The target is a DUF2267 domain-containing protein from Aurantimonadaceae.

Target sequence: MSQLTDRVAAAADISPDTANQAIGHILAFMREEGDNQAVGEMISKTPGAQDSIAAAGDPSFNGGGIMALGGKLMGLGLDMGQMRTIAVEMVAEAKAAVGEETVDRAISSVPGLAQFV

Starting minibinder sequence: GKKMLSKEELNEFFKKAFEAFEKLKERGENTIEAVRRLKKKVVEELERRNIPPKLARKFREIYEKFKDSPPEDFLFFLINARVAYKEELEKRQ

Here is the predicted structure of the unmutated complex.
Amino acid sequence: MSQLTDRVAAAADISPDTANQAIGHILAFMREEGDNQAVGEMISKTPGAQDSIAAAGDPSFNGGGIMALGGKLMGLGLDMGQMRTIAVEMVAEAKAAVGEETVDRAISSVPGLAQFV
Amino acid sequence: GKKMLSKEELNEFFKKAFEAFEKLKERGENTIEAVRRLKKKVVEELERRNIPPKLARKFREIYEKFKDSPPEDFLFFLINARVAYKEELEKRQ
């Protein structure tokens, strides 16, 4: 488990395994929908990010957009506040890893994501 | 009446619904009342197709839960409605 996973689990009051799954789903979604350069840099430079994607089963969202992501996260047992907390903690950790400009570009490139953070 | 939405039509419907909310927000018109009307319109359009009564009741429950929620919760209203529709659609395939 990464430090990111442990921080997210504590912040959202969820198990490390659930946090890992949620992180993986969100990152896979960003990779599918976002700017390849900014999201790719964020994933490559944030410790544990690749492992979380693999743990989530490298999911795809099949044109369902952020609502398909939301459905998958609801399937993990997460409520709206927990989803928002997870996203906020992920953004903070990613900014520490790759800098604010890259993360802001990544978030802005993903339709609907900014409303969570 | 028409048959239930296909998986592709469902995705396009919810994309359009979210875009409608985004346009309200861009114009500063995303009041509780305006978004409540949009939530009601979403449910009415989903019900325009021939859907099982159980699904229609689920949409009314979802609408009642969210009708007076903050406008920024519109995305979560859509997520709940989409999950309900998709689950019913998958039962029939």
């Amino acid at each position: 488990m990464s430090q990111l996973t442990d921080r997210v689990a504590a912040a959202a009051d969820i198990s490390p395994d659930t946090a890992n799954q949620a992180i993986g789903h969100i990152l896979a979604f960003m990779r599918e929908e976002g700017d390849n350069q900014a999201v790719g840099e964020m994933i490559s430079k944030t410790p544990g990010a690749q492992d979380s994607i693999a743990a989530a089963g490298d999911p795809s969202f099949n044109g369902g957009g952020i609502m398909a992501l939301g459905g998958k996260l609801m399937g993990l047992g997460l409520d709206m506040g927990q989803m928002r907390t997870i996203a906020v903690e992920m953004v903070a950790e990613a900014k520490a890893a790759v800098g604010e400009e890259t993360v802001d570009r990544a978030i802005s490139s993903v339709p609907g994501l900014a409303q969570f953070v | 009446g028409k048959k239930m939405l296909s998986k592709e039509e469902l995705n396009e419907f919810f994309k359009k619904a979210f875009e409608a909310f985004e346009k309200l927000k861009e114009r500063g018109e995303n009041t509780i009342e305006a978004v409540r009307r949009l939530k009601k319109k979403v449910v009415e359009e989903l019900e325009r197709r021939n859907i099982p009564p159980k699904l229609a009741r689920k949409f009314r429950e979802i609408y009642e839960k969210f009708k007076d929620s903050p406008p920024e919760d519109f995305l979560f209203f859509l997520i709940n409605a989409r999950v309900a529709y998709k689950e019913e659609l998958e039962k029939r395939q």

Every structure and every effect on binding described here is a computed estimate, presumably reasonable, and none has been measured.

If N80Y were made in the binder, would binding to the target suffer?

Prediction: No, it would actually improve. On binder helix 4, Asn80 touches only target Met74. Tyrosine keeps that contact, reaches target Met80 and hydrogen-bonds to its backbone, while binder Ile79 picks up target Phe116. An aromatic ring probably suits these flexible, nonpolar methionines better than a short amide does. This variant becomes the parent.

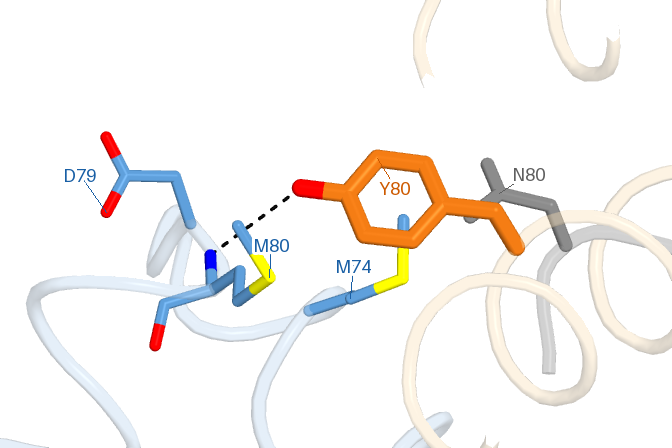
N80Y, with the old side chain in gray, the new one in orange, and target Met74, Asp79 and Met80 in blue. Only one of the repeated predictions is pictured each time, with dashes for its possible hydrogen bonds; the text counts only contacts that most of the models share.

Does F14W strengthen how the binder holds onto the target?

Prediction: No, binding gets weaker. Either ring rests against target Met67 from helix 1, and binder Arg82 even gains a hydrogen bond to that methionine's backbone. The contacts do not explain the setback, though tryptophan may be too bulky here. Phe14 stays.

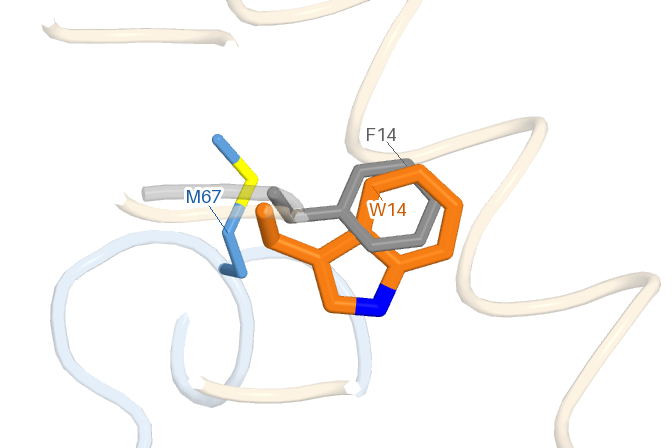
F14W beside target Met67.

Does binding survive F76P intact?

Prediction: No, it weakens sharply. Phe76, on helix 4, lies against target Met80, Met83, Arg84 and Phe116; proline retains only Met80. Despite new contacts elsewhere, binder Phe66 and Asp73 lose target Met80, and Asp73 loses its salt bridge to target Arg84. Proline removes a broad nonpolar surface and may also distort the helix. The parent keeps Phe76.

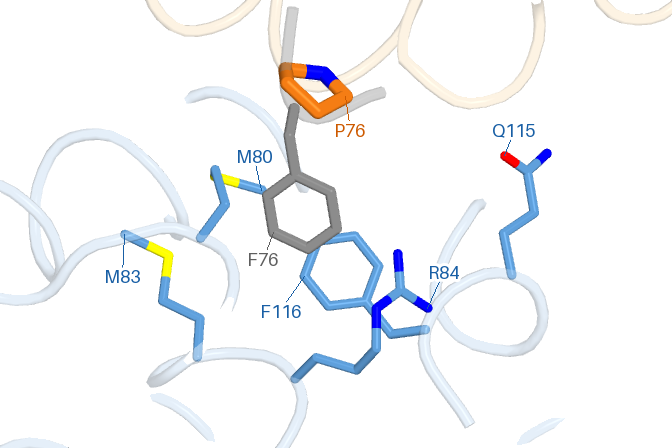
F76P with target Met80, Met83, Arg84 and Phe116.

If F76E/Y80F were made, would binding suffer?

Prediction: Yes, badly. Glu76 touches target Met74 and Met80 but gives up Met83, Arg84 and Phe116, and the binder's Asp73 salt bridge disappears. Phe80, lacking the hydroxyl, keeps only target Met74. A charge among methionines is plausibly costly, but the two mutations' effects cannot be separated. Neither is kept.

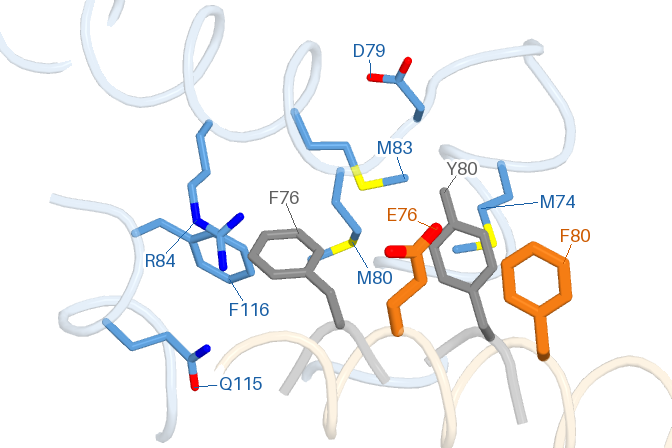
F76E/Y80F with target Met74, Met80, Met83, Arg84 and Phe116.

Does K25N/L78D strengthen the binder's hold?

Prediction: No, binding gets much weaker, and the binder cannot be placed reliably on the target. In the parent, Lys25 on helix 1 merely grazes target Gln115, whereas Leu78 on helix 4 leans on target Met67. Swapping that leucine for a carboxylate is the likelier cause, though unproven. Both mutations are dropped.

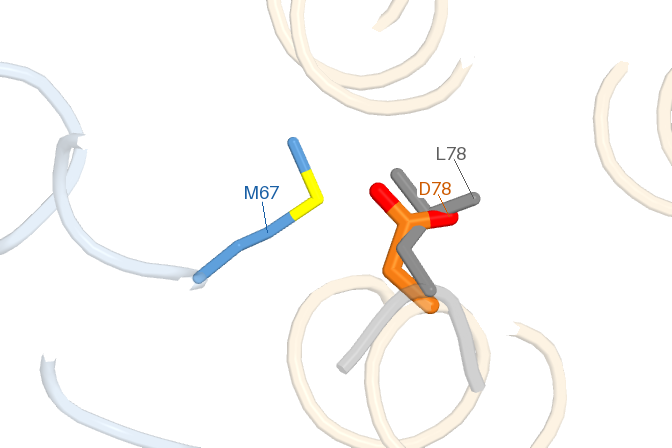
L78D beside target Met67.

Does binding survive R82Y intact?

Prediction: Yes, essentially unchanged. Arg82 on helix 4 contacts target Met67 and Ala68, and tyrosine keeps only Met67. The ring may be a fair substitute for arginine's nonpolar stem. With no clear gain, the parent retains Arg82.

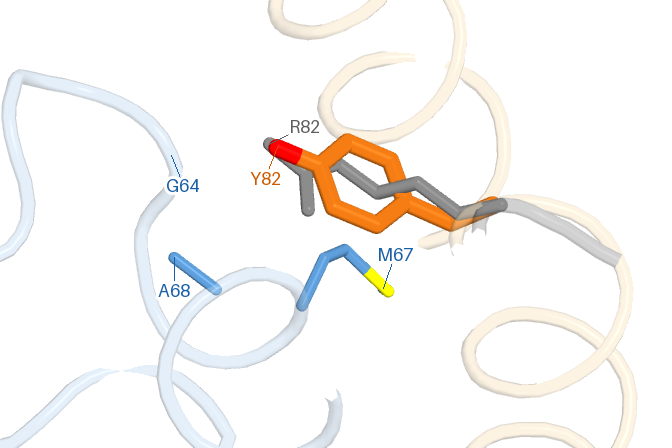
R82Y with target Gly64, Met67 and Ala68.

If K7L/F18L were made, would binding suffer?

Prediction: No, it would improve. Both positions are on helix 1, where residue 7 makes no lasting target contact before or after. Leu18 keeps phenylalanine's contact with target Met67 but releases Gly112. Meanwhile binder Asn11 reaches target Gly64, and binder Glu22 hydrogen-bonds to target Gln115. A smaller residue 18 may let the helix settle better, although either mutation could be responsible. This variant is the new parent.

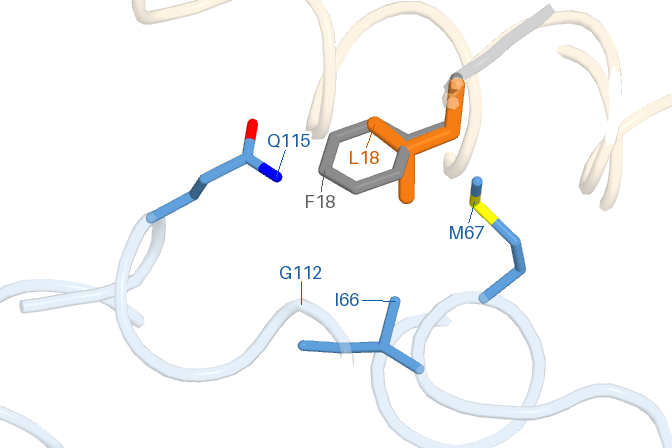
F18L with target Ile66, Met67, Gly112 and Gln115.

Does L18E tighten the binder's grip?

Prediction: No, it loosens. Glutamate touches target Met67 just as leucine does, so the contacts alone give no reason. Presumably a carboxylate pays to shed water beside a nonpolar side chain that offers no compensating charge. Leu18 stays.

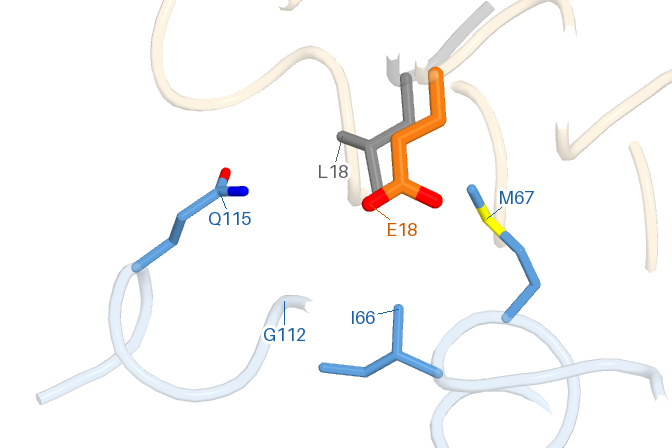
L18E with target Ile66, Met67, Gly112 and Gln115.

Does binding come through Y80V intact?

Prediction: No, it weakens. Valine still meets target Met74 but cannot make tyrosine's hydrogen bond to the backbone of target Met80. Binder Asp73 also loses touch with Met80, and binder Val83 with Met74. The short, branched side chain seems to support this stretch of helix 4 less well, and Tyr80 remains.

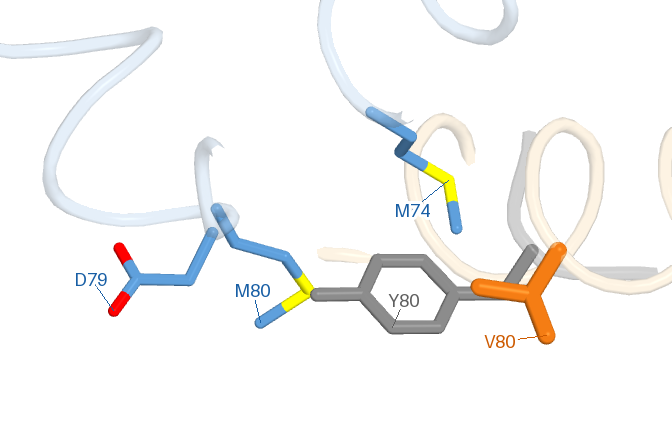
Y80V with target Met74, Asp79 and Met80.

If T31S/R82Y were made, would binding suffer?

Prediction: No, it would improve. Residue 31, in a binder loop, has no persistent target contact as threonine or serine. Tyr82 again keeps target Met67 and loses Ala68, and binder Ile79 loses target Met74. These contacts do not account for the gain. R82Y alone is about neutral in an earlier parent, so Ser31 or the combination may matter. Both mutations enter the parent.

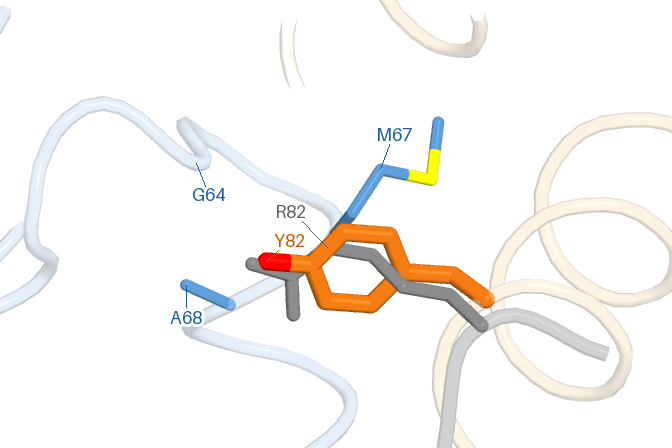
R82Y with target Gly64, Met67 and Ala68.

Does L24K/E87N strengthen the hold on the target?

Prediction: No, binding stays roughly where it is. Neither position 24 on helix 1 nor position 87 on helix 4 engages the target consistently, before or after, which may be why both tolerate a change of charge. The parent is unchanged.

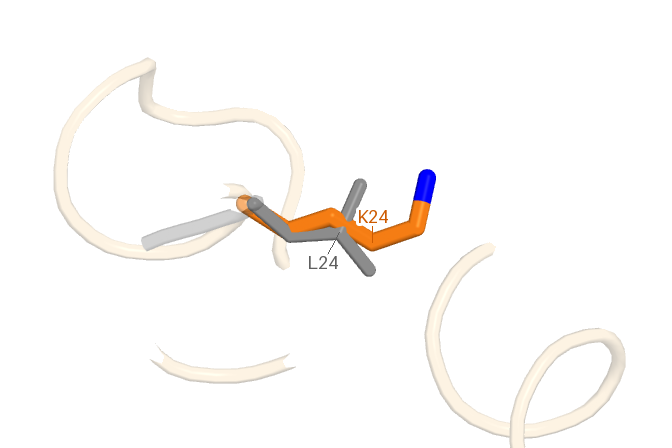
L24K, with no target residue near enough to draw.

Does binding survive N11D/A56S intact?

Prediction: No, it weakens. Asn11 on helix 1 hydrogen-bonds to the backbone of target Asn62 and lies along the loop at Gly63 and Gly64. Aspartate only brushes those glycines, and binder Leu18 loses target Met67. Unlike the amide, a carboxylate cannot donate a hydrogen bond, which may explain this. A56S on helix 3 has no stable target contact but could contribute. Neither is kept.

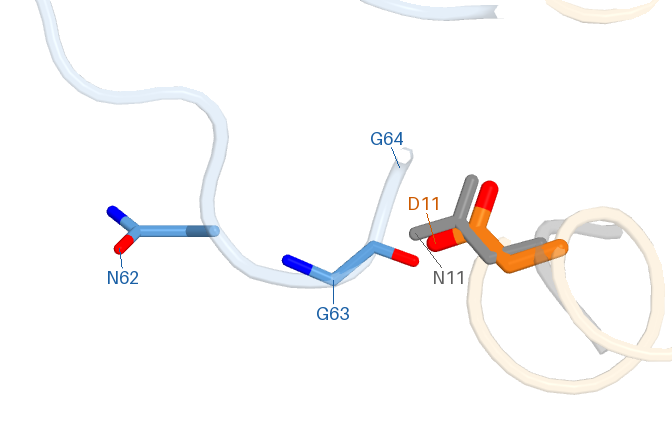
N11D with target Asn62, Gly63 and Gly64.

If D73L/L75K were made, would binding suffer?

Prediction: Yes, severely. On helix 4, Leu73 still touches target Met80 but forfeits the salt bridge to Arg84. Lys75 keeps target Gln115 and Phe116 but loses Ile66, and binder Leu18 slips off target Met67. Removing a paired charge and adding one beside nonpolar residues could each hurt. The parent stands.

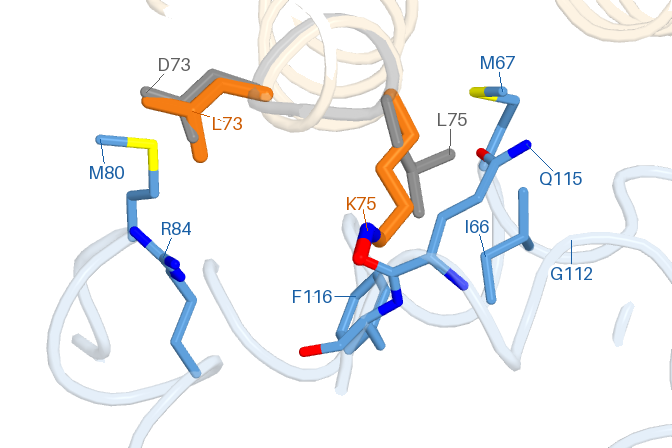
D73L/L75K with target Ile66, Met80, Arg84, Gln115 and Phe116.

Does F76Y/Y82K strengthen the binder's hold?

Prediction: No, binding gets far weaker. Tyr76 preserves phenylalanine's contacts and adds a hydrogen bond to the backbone of target Phe116. Lys82 still meets target Met67, and binder Ile79 regains Met74. Yet binder Asn11 loses target Asn62, Gly63 and Gly64. Either mutation might shift the binder, gaining a local bond at the expense of the loop. Both are discarded.

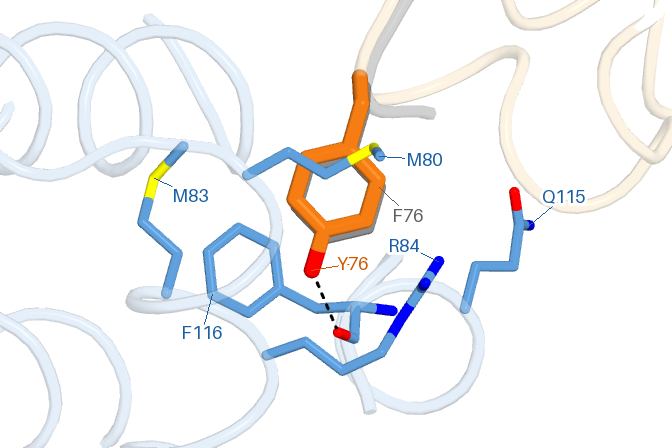
F76Y with target Met80, Met83, Arg84 and Phe116.

Does binding come through N11F/F76I intact?

Prediction: No, it weakens greatly, leaving no trustworthy bound structure to inspect. Phe11 lacks the amide that bonds to the target loop, and Ile76 probably cannot cover what the ring does around target Met83 and Phe116. The blame cannot be divided, and the parent stands.

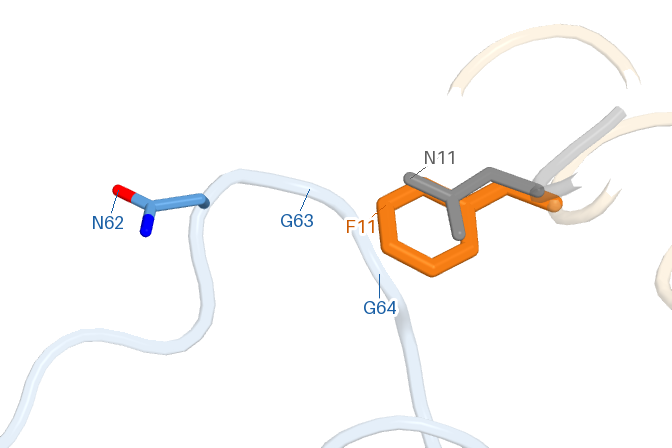
N11F with target Asn62, Gly63 and Gly64.

If E22K/Y80M were made, would binding suffer?

Prediction: Yes, heavily, and the binder's placement becomes uncertain. In the parent, Glu22 on helix 1 skims target Gly112, and Tyr80 rests on target Met74. The charge reversal, the loss of the rigid ring, or both could be responsible. Neither mutation is adopted.

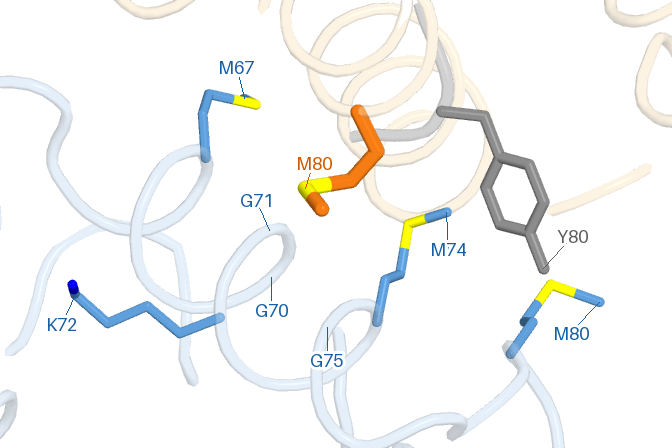
Y80M laid onto the parent's pose, with target Gly70, Gly71, Met74 and Met80.

Does F14K/F21L strengthen the grip on the target?

Prediction: No, it becomes much weaker, and no dependable complex emerges. On the parent's helix 1, Phe14 contacts target Met67 and Phe21 contacts target Gln115. Lysine would bring a charge to the methionine, and leucine would offer the glutamine less surface; either may hurt. Both rings stay.

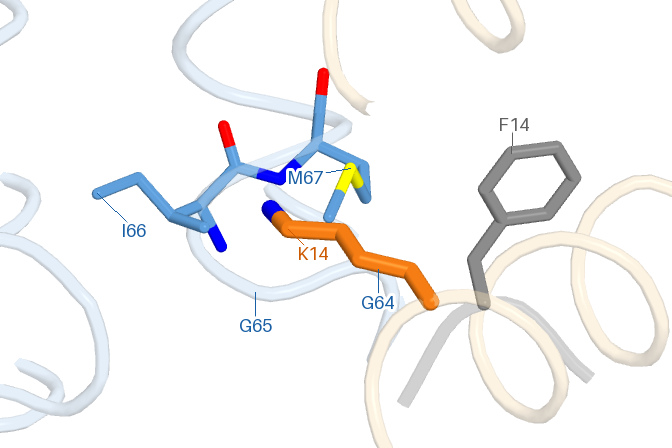
F14K laid onto the parent's pose, with target Gly64, Gly65, Ile66 and Met67.

Does binding survive F21L/F66K intact?

Prediction: No, it weakens sharply. Leu21 scarcely reaches target Gln115, and Lys66 on helix 3 loses phenylalanine's contact with target Met80. The rings may also support the binder's own fold. Both variants containing F21L fare badly, but neither isolates it. The parent is retained.

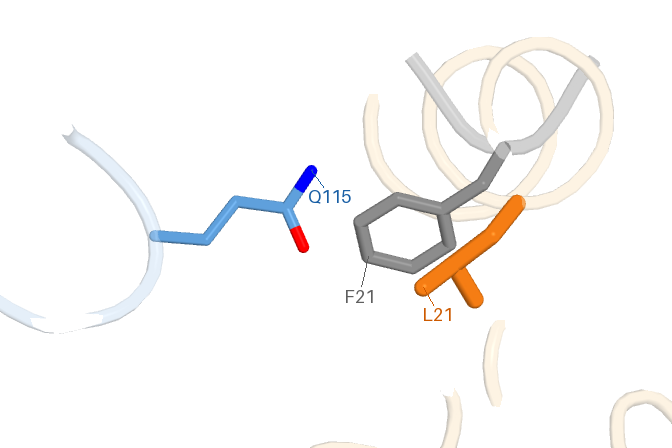
F21L beside target Gln115.

The best design carries K7L/F18L/T31S/N80Y/R82Y. Its interface is modelled with confidence, and it is predicted to bind far better than the starting design.

Final sequence: GKKMLSLEELNEFFKKALEAFEKLKERGENSIEAVRRLKKKVVEELERRNIPPKLARKFREIYEKFKDSPPEDFLFFLIYAYVAYKEELEKRQ

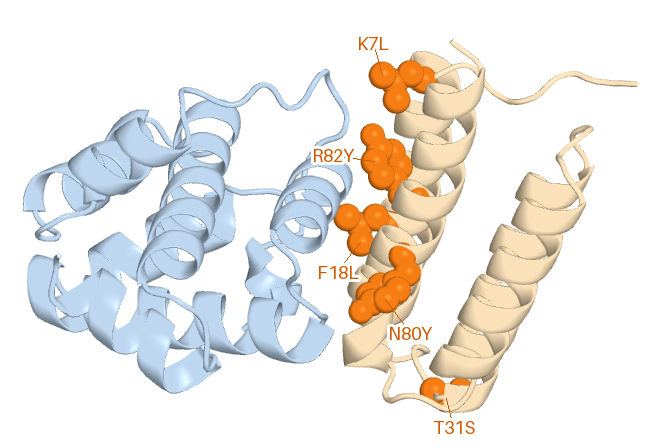
The final complex, with the target pale blue, the binder pale orange and side chains that differ from the start as orange spheres.

What, then, does this target want from a binder? The predictions favor nonpolar cover for its methionines, supplied mainly by helices 1 and 4. Target Met67 is surrounded by binder Phe14, Leu18, Leu78, Ile79 and Tyr82. Bigger is not always better there, since phenylalanine beats tryptophan at position 14. Binder Phe76 spans target Met80, Met83, Arg84 and Phe116, and every variant replacing it fares far worse, although only proline is tried alone. At binder position 80, beside target Met74, tyrosine is preferred to asparagine or valine. Binder Leu75 adds cover at target Ile66, Phe21 at target Gln115, and Phe66 at target Met80.

The predictions favor polar groups where they have partners: binder Asn11 at the backbone of target Asn62, and binder Asp73 opposite target Arg84. They argue against losing those pairings, putting proline at position 76, or introducing unpaired charges against the target's nonpolar surface.